The target was a RadC family protein from Enterobacterales, possibly a single domain of it: LKETTCWVERTIQMVNYRLISLALTRVLYLNNQNQLIAGETLFTGTINRTEVHPREVIKRALYHNAAAVVLAHNHPSGEVTPSKADRLITERLVQALALVDIRVPDHLIIGGSQVFSFAEHGLL

The starting design was a minibinder of 64 residues: QPPESSVDIEIEAVRRDGRTYNRIRVTLEREGADGRYRNIIIRNLLRRGWRRTSEDIMEREVRQ

The site on the target combined helical residues R55, I58, K59, R60, L62, Y63, L99 and V100 with loop residues N65, A66, D101 and I102. The binder faced it mainly with its first strand and first helix. All structures here were computed, so every effect on binding is a prediction rather than a measurement. Each variant carried one mutation in the binder and was compared with the baseline, the best design up to that point.

## Variant 1: R60Y

R60Y yielded a binder predicted to grip the target far less firmly than the starting design. The binder's R60, on its fourth strand, had formed a salt bridge with target D101. With tyrosine, no reliable pose emerged, perhaps because a neutral ring could not replace that charge pairing. Arginine stayed.

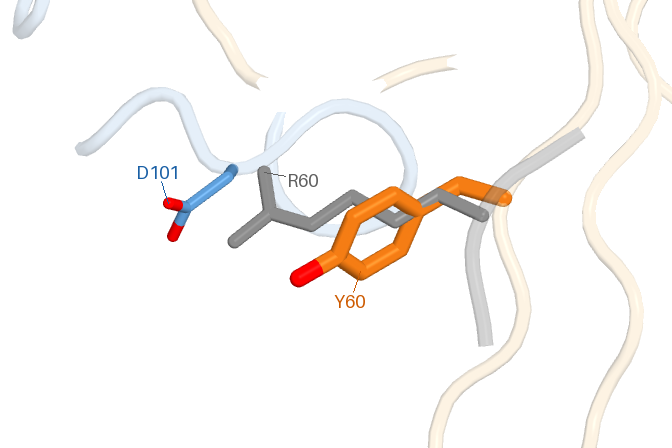
R60Y beside target D101, with the old side chain in gray, the new one in orange and the target in blue. Dashes in these pictures mark polar contacts in a single prediction; the text goes by what most predictions agree on, which may be fewer bonds.

## Variant 2: E4P

When E4P was introduced, what we saw was tighter predicted binding. The binder's loop residue E4 had rested against target R60 and formed a salt bridge with it. Proline made no lasting target contact, while binder R48 gained packing against target L62. Stiffening the loop may have been worth more than an exposed salt bridge. E4P joined the baseline.

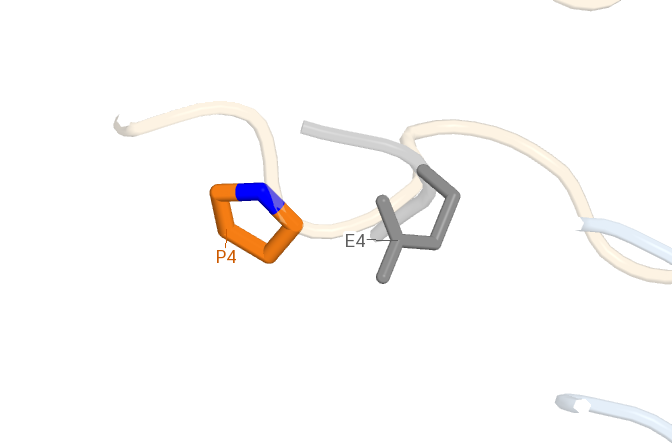
E4P, with the old binder laid onto the new pose and no target residue near enough to draw.

## Variant 3: I9H

Put simply, I9H made the modelled binder stick less tightly. On the first strand, I9 had lain against target R55, I58 and K59, whereas histidine reached only K59. Binder I41 picked up contact with K59, but binder V7 lost its backbone hydrogen bond there. A flat, polar ring probably suited this patch less well, and it was dropped.

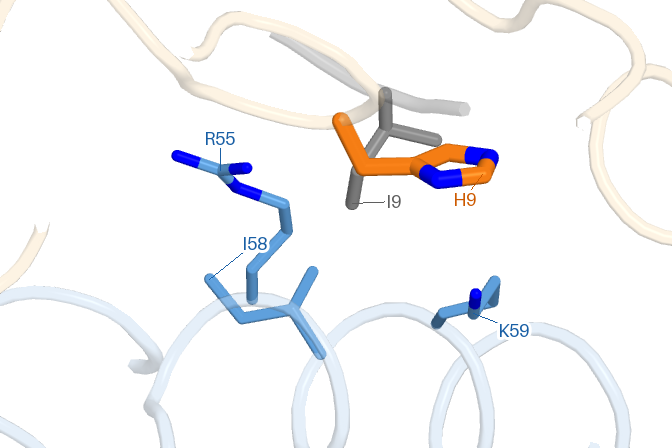
I9H with target R55, I58 and K59.

## Variant 4: L28N

Against the baseline, L28N was predicted to lose on binding by a wide margin. Neither residue at this second-strand position touched the target consistently, yet binder I9 came away from target R55 and I58. The leucine, which was retained, may have supported the fold that held I9 in place.

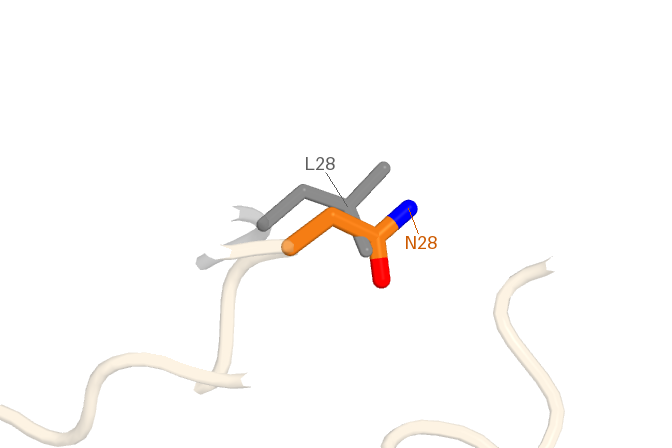
L28N, with no target residue close enough to draw.

## Variant 5: I9L

Carrying I9L, the modelled complex appeared much less stable than the baseline. Leucine kept isoleucine's contacts with target I58 and K59 but missed R55, although binder I41 gained packing on K59. The two side chains are equal in size, so shape probably mattered: isoleucine branches next to the backbone, which also suits a strand. I9 stayed.

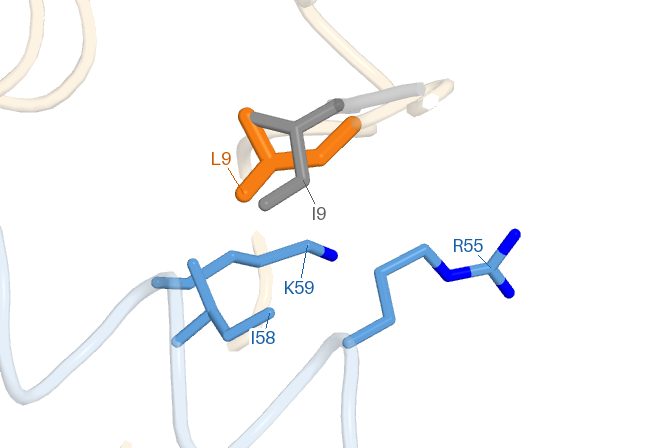
I9L with target R55, I58 and K59.

## Variant 6: V7K

Once V7K was in the sequence, predicted affinity was far lower. V7, on the first strand, had packed against target K59 and hydrogen-bonded to it through the backbone. The lysine variant could not be placed with confidence. A long, positive side chain beside K59 may have brought both crowding and repulsion, and it was discarded.

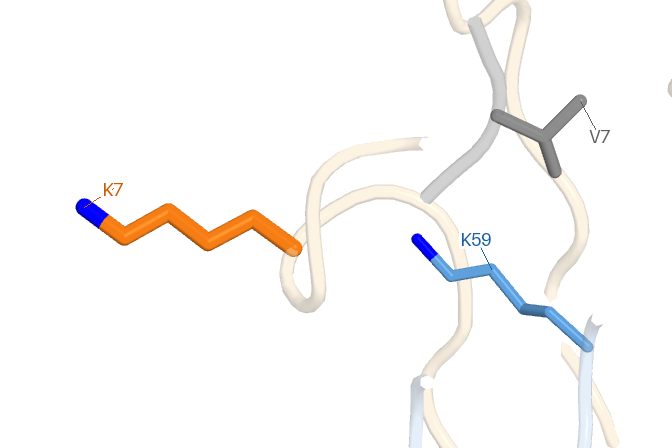
V7K laid onto the earlier design's pose, with target K59.

## Variant 7: I41V

I41V produced a binder expected to hold the target far less firmly than the baseline. From the first helix, I41 had touched target L62 and Y63, while valine touched only L62. Binder Y37 gained packing and a hydrogen bond at target K59, but these apparently did not make up for the shorter side chain. I41 was kept.

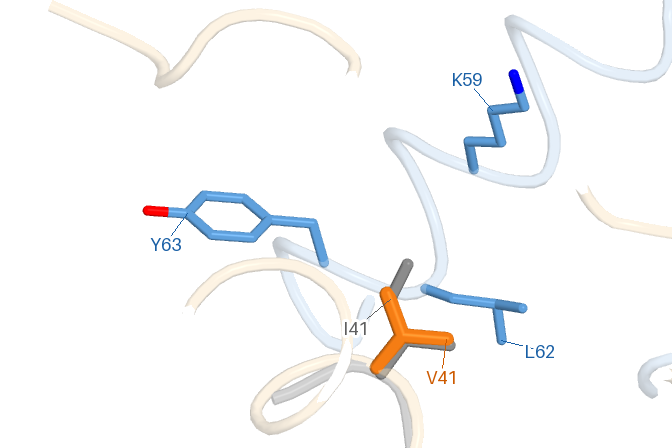
I41V with target K59, L62 and Y63.

## Variant 8: V7T

With V7T introduced, we saw tighter binding in the prediction. Threonine preserved the backbone hydrogen bond to target K59 but gave up valine's packing there, and binder Y37 gained packing against target R60. Threonine has nearly the same branched shape, and its hydroxyl may have been more comfortable beside a charged residue. V7T was carried forward with E4P.

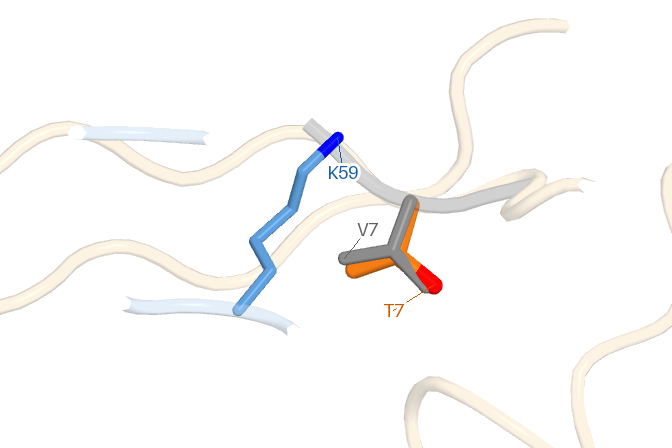
V7T with target K59.

## Variant 9: I41V on the new baseline

In plain terms, I41V was predicted to make this binder stick much less tightly. Here I41 had packed against target K59, L62 and Y63, and valine lost K59. Binder E29 gained a salt bridge with K59, while binder R48 lost its hydrogen bond to the backbone of target D101. On both backgrounds valine covered less of the target helix, suggesting that isoleucine's extra carbon mattered. I41 remained.

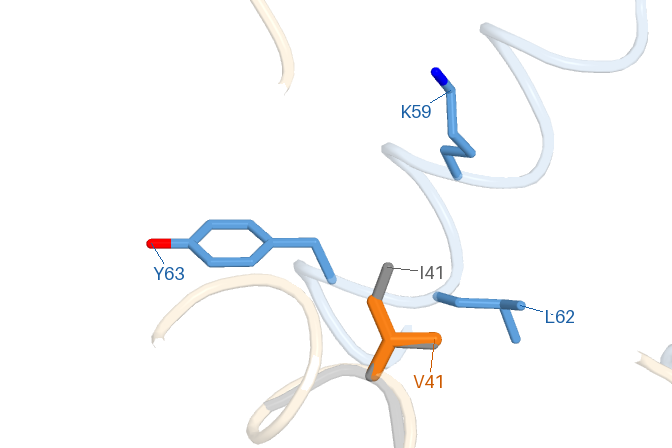
I41V with target K59, L62 and Y63.

## Variant 10: R30Y

Set against the baseline, R30Y likely lost heavily on predicted binding. R30 sat in a binder loop without any persistent target contact, yet the tyrosine variant had no dependable pose. The contacts did not explain this result, and arginine stayed.

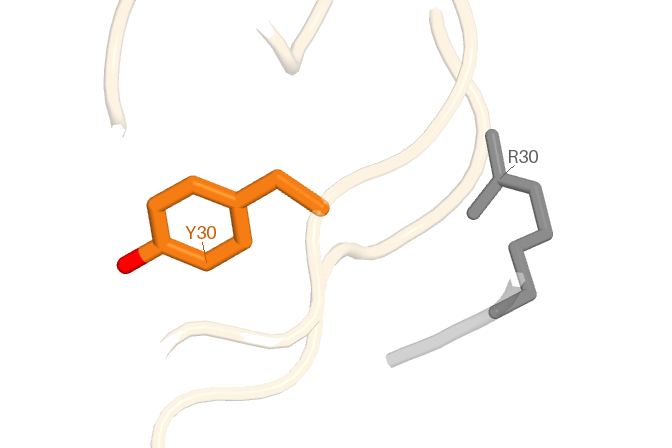
R30Y laid onto the earlier design's pose, with no target residue near enough to draw.

## Variant 11: R63P

With R63P, the computed complex appeared about as stable as the baseline. Neither arginine nor proline engaged the target steadily from this loop at the binder's C-terminal end. The tail seemed to tolerate both the lost charge and the stiffer backbone, and the baseline was left unchanged.

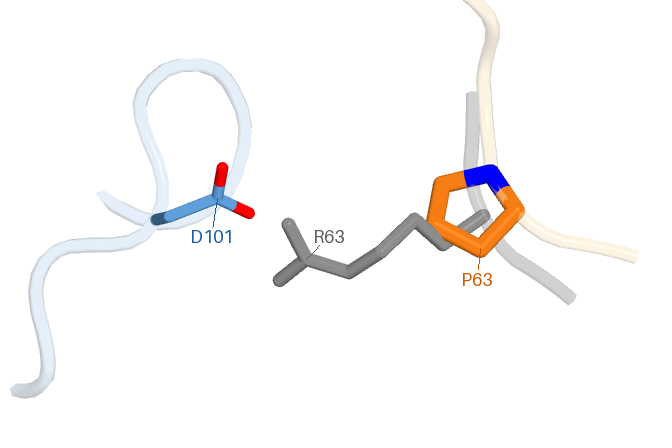
R63P with target D101.

## Variant 12: I9V

Once I9V was in place, predicted affinity was lower. Valine kept the contact with target K59 but lost R55 and I58, and binder R48 lost its hydrogen bond to the backbone of target D101. Valine branches as isoleucine does, so branching alone seemed insufficient without the reach. Isoleucine was retained.

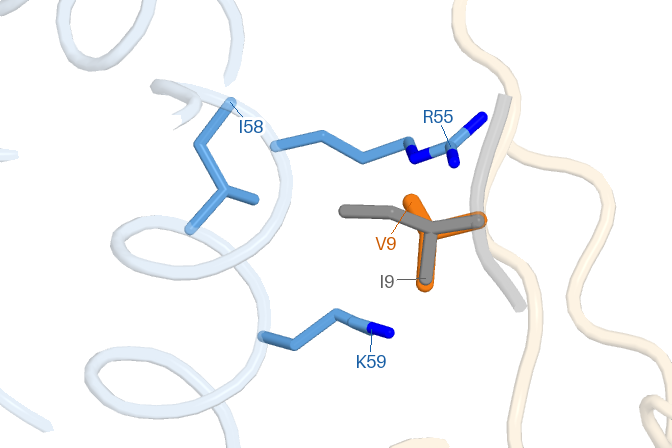
I9V with target R55, I58 and K59.

## Variant 13: R48W

R48W gave a binder whose predicted grip was far weaker than the baseline's. From the first helix, R48 had packed against target L62 and I102 and hydrogen-bonded to N65 and the backbone of A66, V100 and D101. Tryptophan kept only the bond to N65 and leaned on target N32 and A67 instead. Arginine's tip can donate hydrogen bonds in several directions, which a rigid indole presumably could not imitate. R48 stayed.

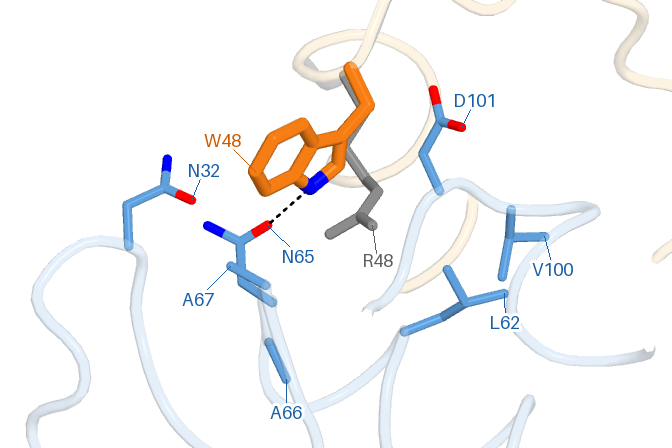
R48W with target N32, L62, N65, A66, A67, V100 and D101.

## Variant 14: T7Y

When T7Y went in, what we saw was much looser modelled binding. Tyrosine kept threonine's backbone bond to target K59 and added packing and hydrogen bonding there, while binder I24 reached target V100. However, binder Y37 lost its hold on target R60, and binder R48 lost target L62. Like lysine earlier, tyrosine may have been too large for this position, so threonine remained.

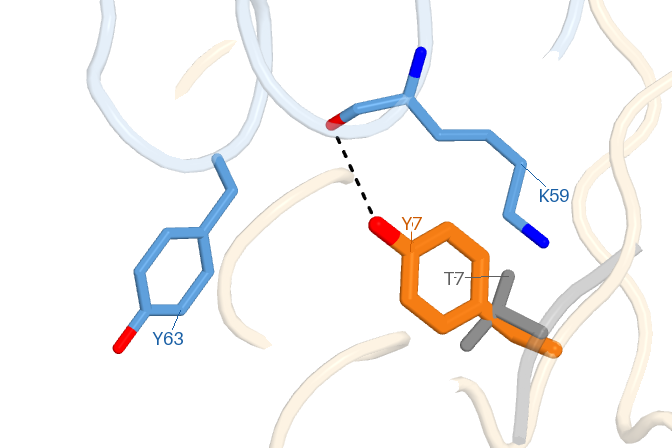
T7Y with target K59 and Y63.

## Variant 15: I9Q

Put simply, I9Q made the binder stick far less tightly in the prediction. Where I9 had covered target R55, I58 and K59, glutamine left no trustworthy pose. Its polar amide was probably a poor partner for I58 and the hydrocarbon stems of the charged residues. It was not adopted.

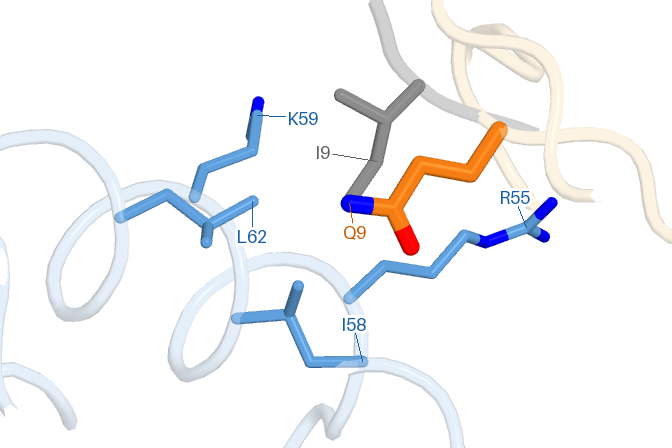
I9Q laid onto the earlier design's pose, with target R55, I58, K59 and L62.

## Variant 16: I9S

Against the baseline, I9S was expected to lose on binding by a large margin. The binding arrangement became uncertain, so no new contacts could be assigned. Small, polar serine presumably offered neither the reach nor the nonpolar surface that I9 had presented to target R55, I58 and K59. I9 stayed.

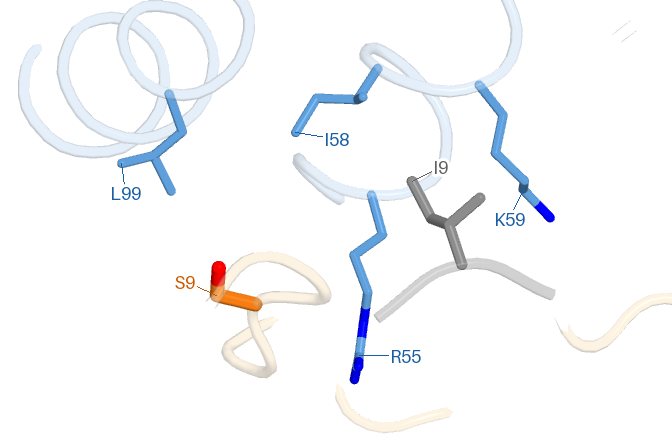
I9S laid onto the earlier design's pose, with target R55, I58, K59 and L99.

## Variant 17: N44L

Carrying N44L, the predicted complex looked far less stable than the baseline. N44, on the binder's first helix, had hydrogen-bonded to the backbone of target L62 and Y63 and rested against N65. With leucine, the pose was unresolved. The amide probably satisfied free carbonyls at the end of the target helix, which a similarly sized hydrocarbon cannot do. Asparagine was kept.

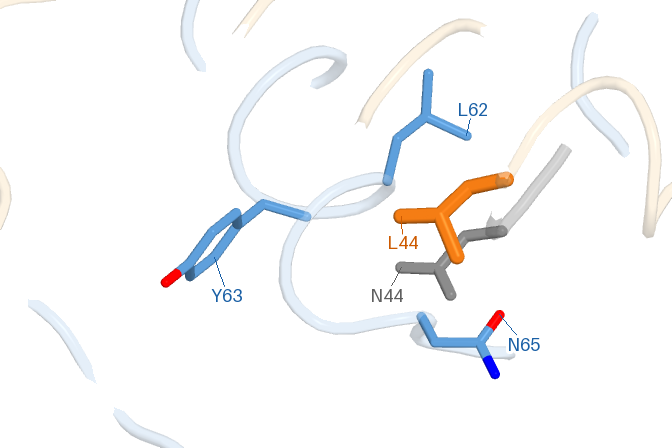
N44L with target L62, Y63 and N65.

## Variant 18: P3N

Once P3N was in the sequence, predicted affinity was higher. Neither residue at this binder loop position held a target contact. Its neighbour P4, however, gained a backbone hydrogen bond to target K59 and packing against target R60, which binder Y37 relinquished. Removing the first of the adjacent prolines may have let the loop settle onto the target. P3N joined the baseline.

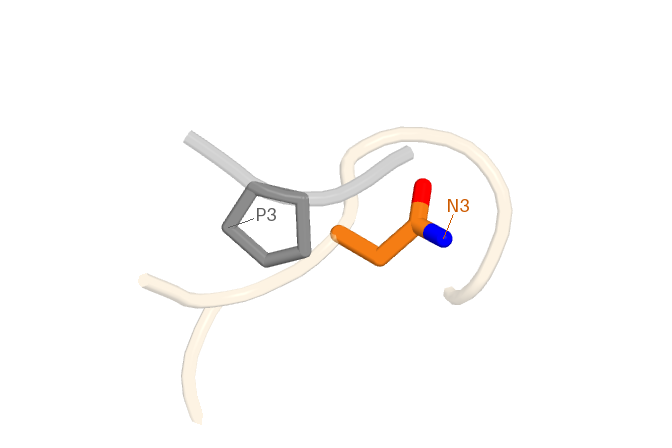
P3N, with no target residue close enough to draw.

## Variant 19: I9L on the new baseline

I9L yielded a binder predicted to grip less firmly than the baseline. Leucine again packed against target I58 and K59, and this time it exchanged packing on R55 for a backbone hydrogen bond. Binder R60 gained a hydrogen bond to the backbone of target L99, while binder N22 lost its own. The penalty was milder than before, but isoleucine still seemed the better fit and stayed.

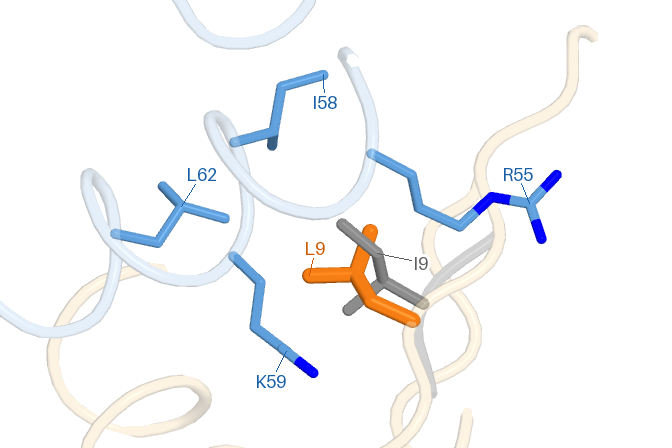
I9L with target R55, I58, K59 and L62.

The best design overall carried P3N, E4P and V7T. It was predicted to bind far better than the start, and its interface was modelled with confidence.

Its sequence was: QPNPSSTDIEIEAVRRDGRTYNRIRVTLEREGADGRYRNIIIRNLLRRGWRRTSEDIMEREVRQ

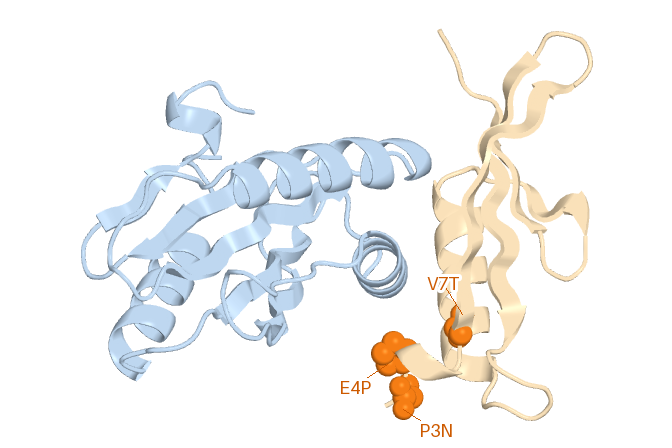
The final complex, with the target in pale blue, the binder in pale orange and the side chains that differ from the start as orange spheres.

So what did this target want from a binder? The predictions favored closely fitted nonpolar side chains against its helices: isoleucine at binder position 9 for target R55, I58 and K59, and at 41 for L62 and Y63. Binder I11, Y37, I40, L45 and W50 completed the packing, and N22 bonded to the target backbone, though none of these was varied.

Around the target's loops, the predictions favored polar partners: binder N44 and R48 for backbone hydrogen bonds, and binder R60 for the salt bridge with D101. Near target K59 and R60, they favored a small, branched threonine at binder position 7 and proline at 4, preceded by asparagine.

They argued against shortening, reshaping or adding polarity to the isoleucine at 9, shortening the one at 41, placing long or bulky residues at 7, and exchanging the polar anchors for hydrophobic groups. They also favored preserving binder L28 and R30, although neither made steady contact with the target.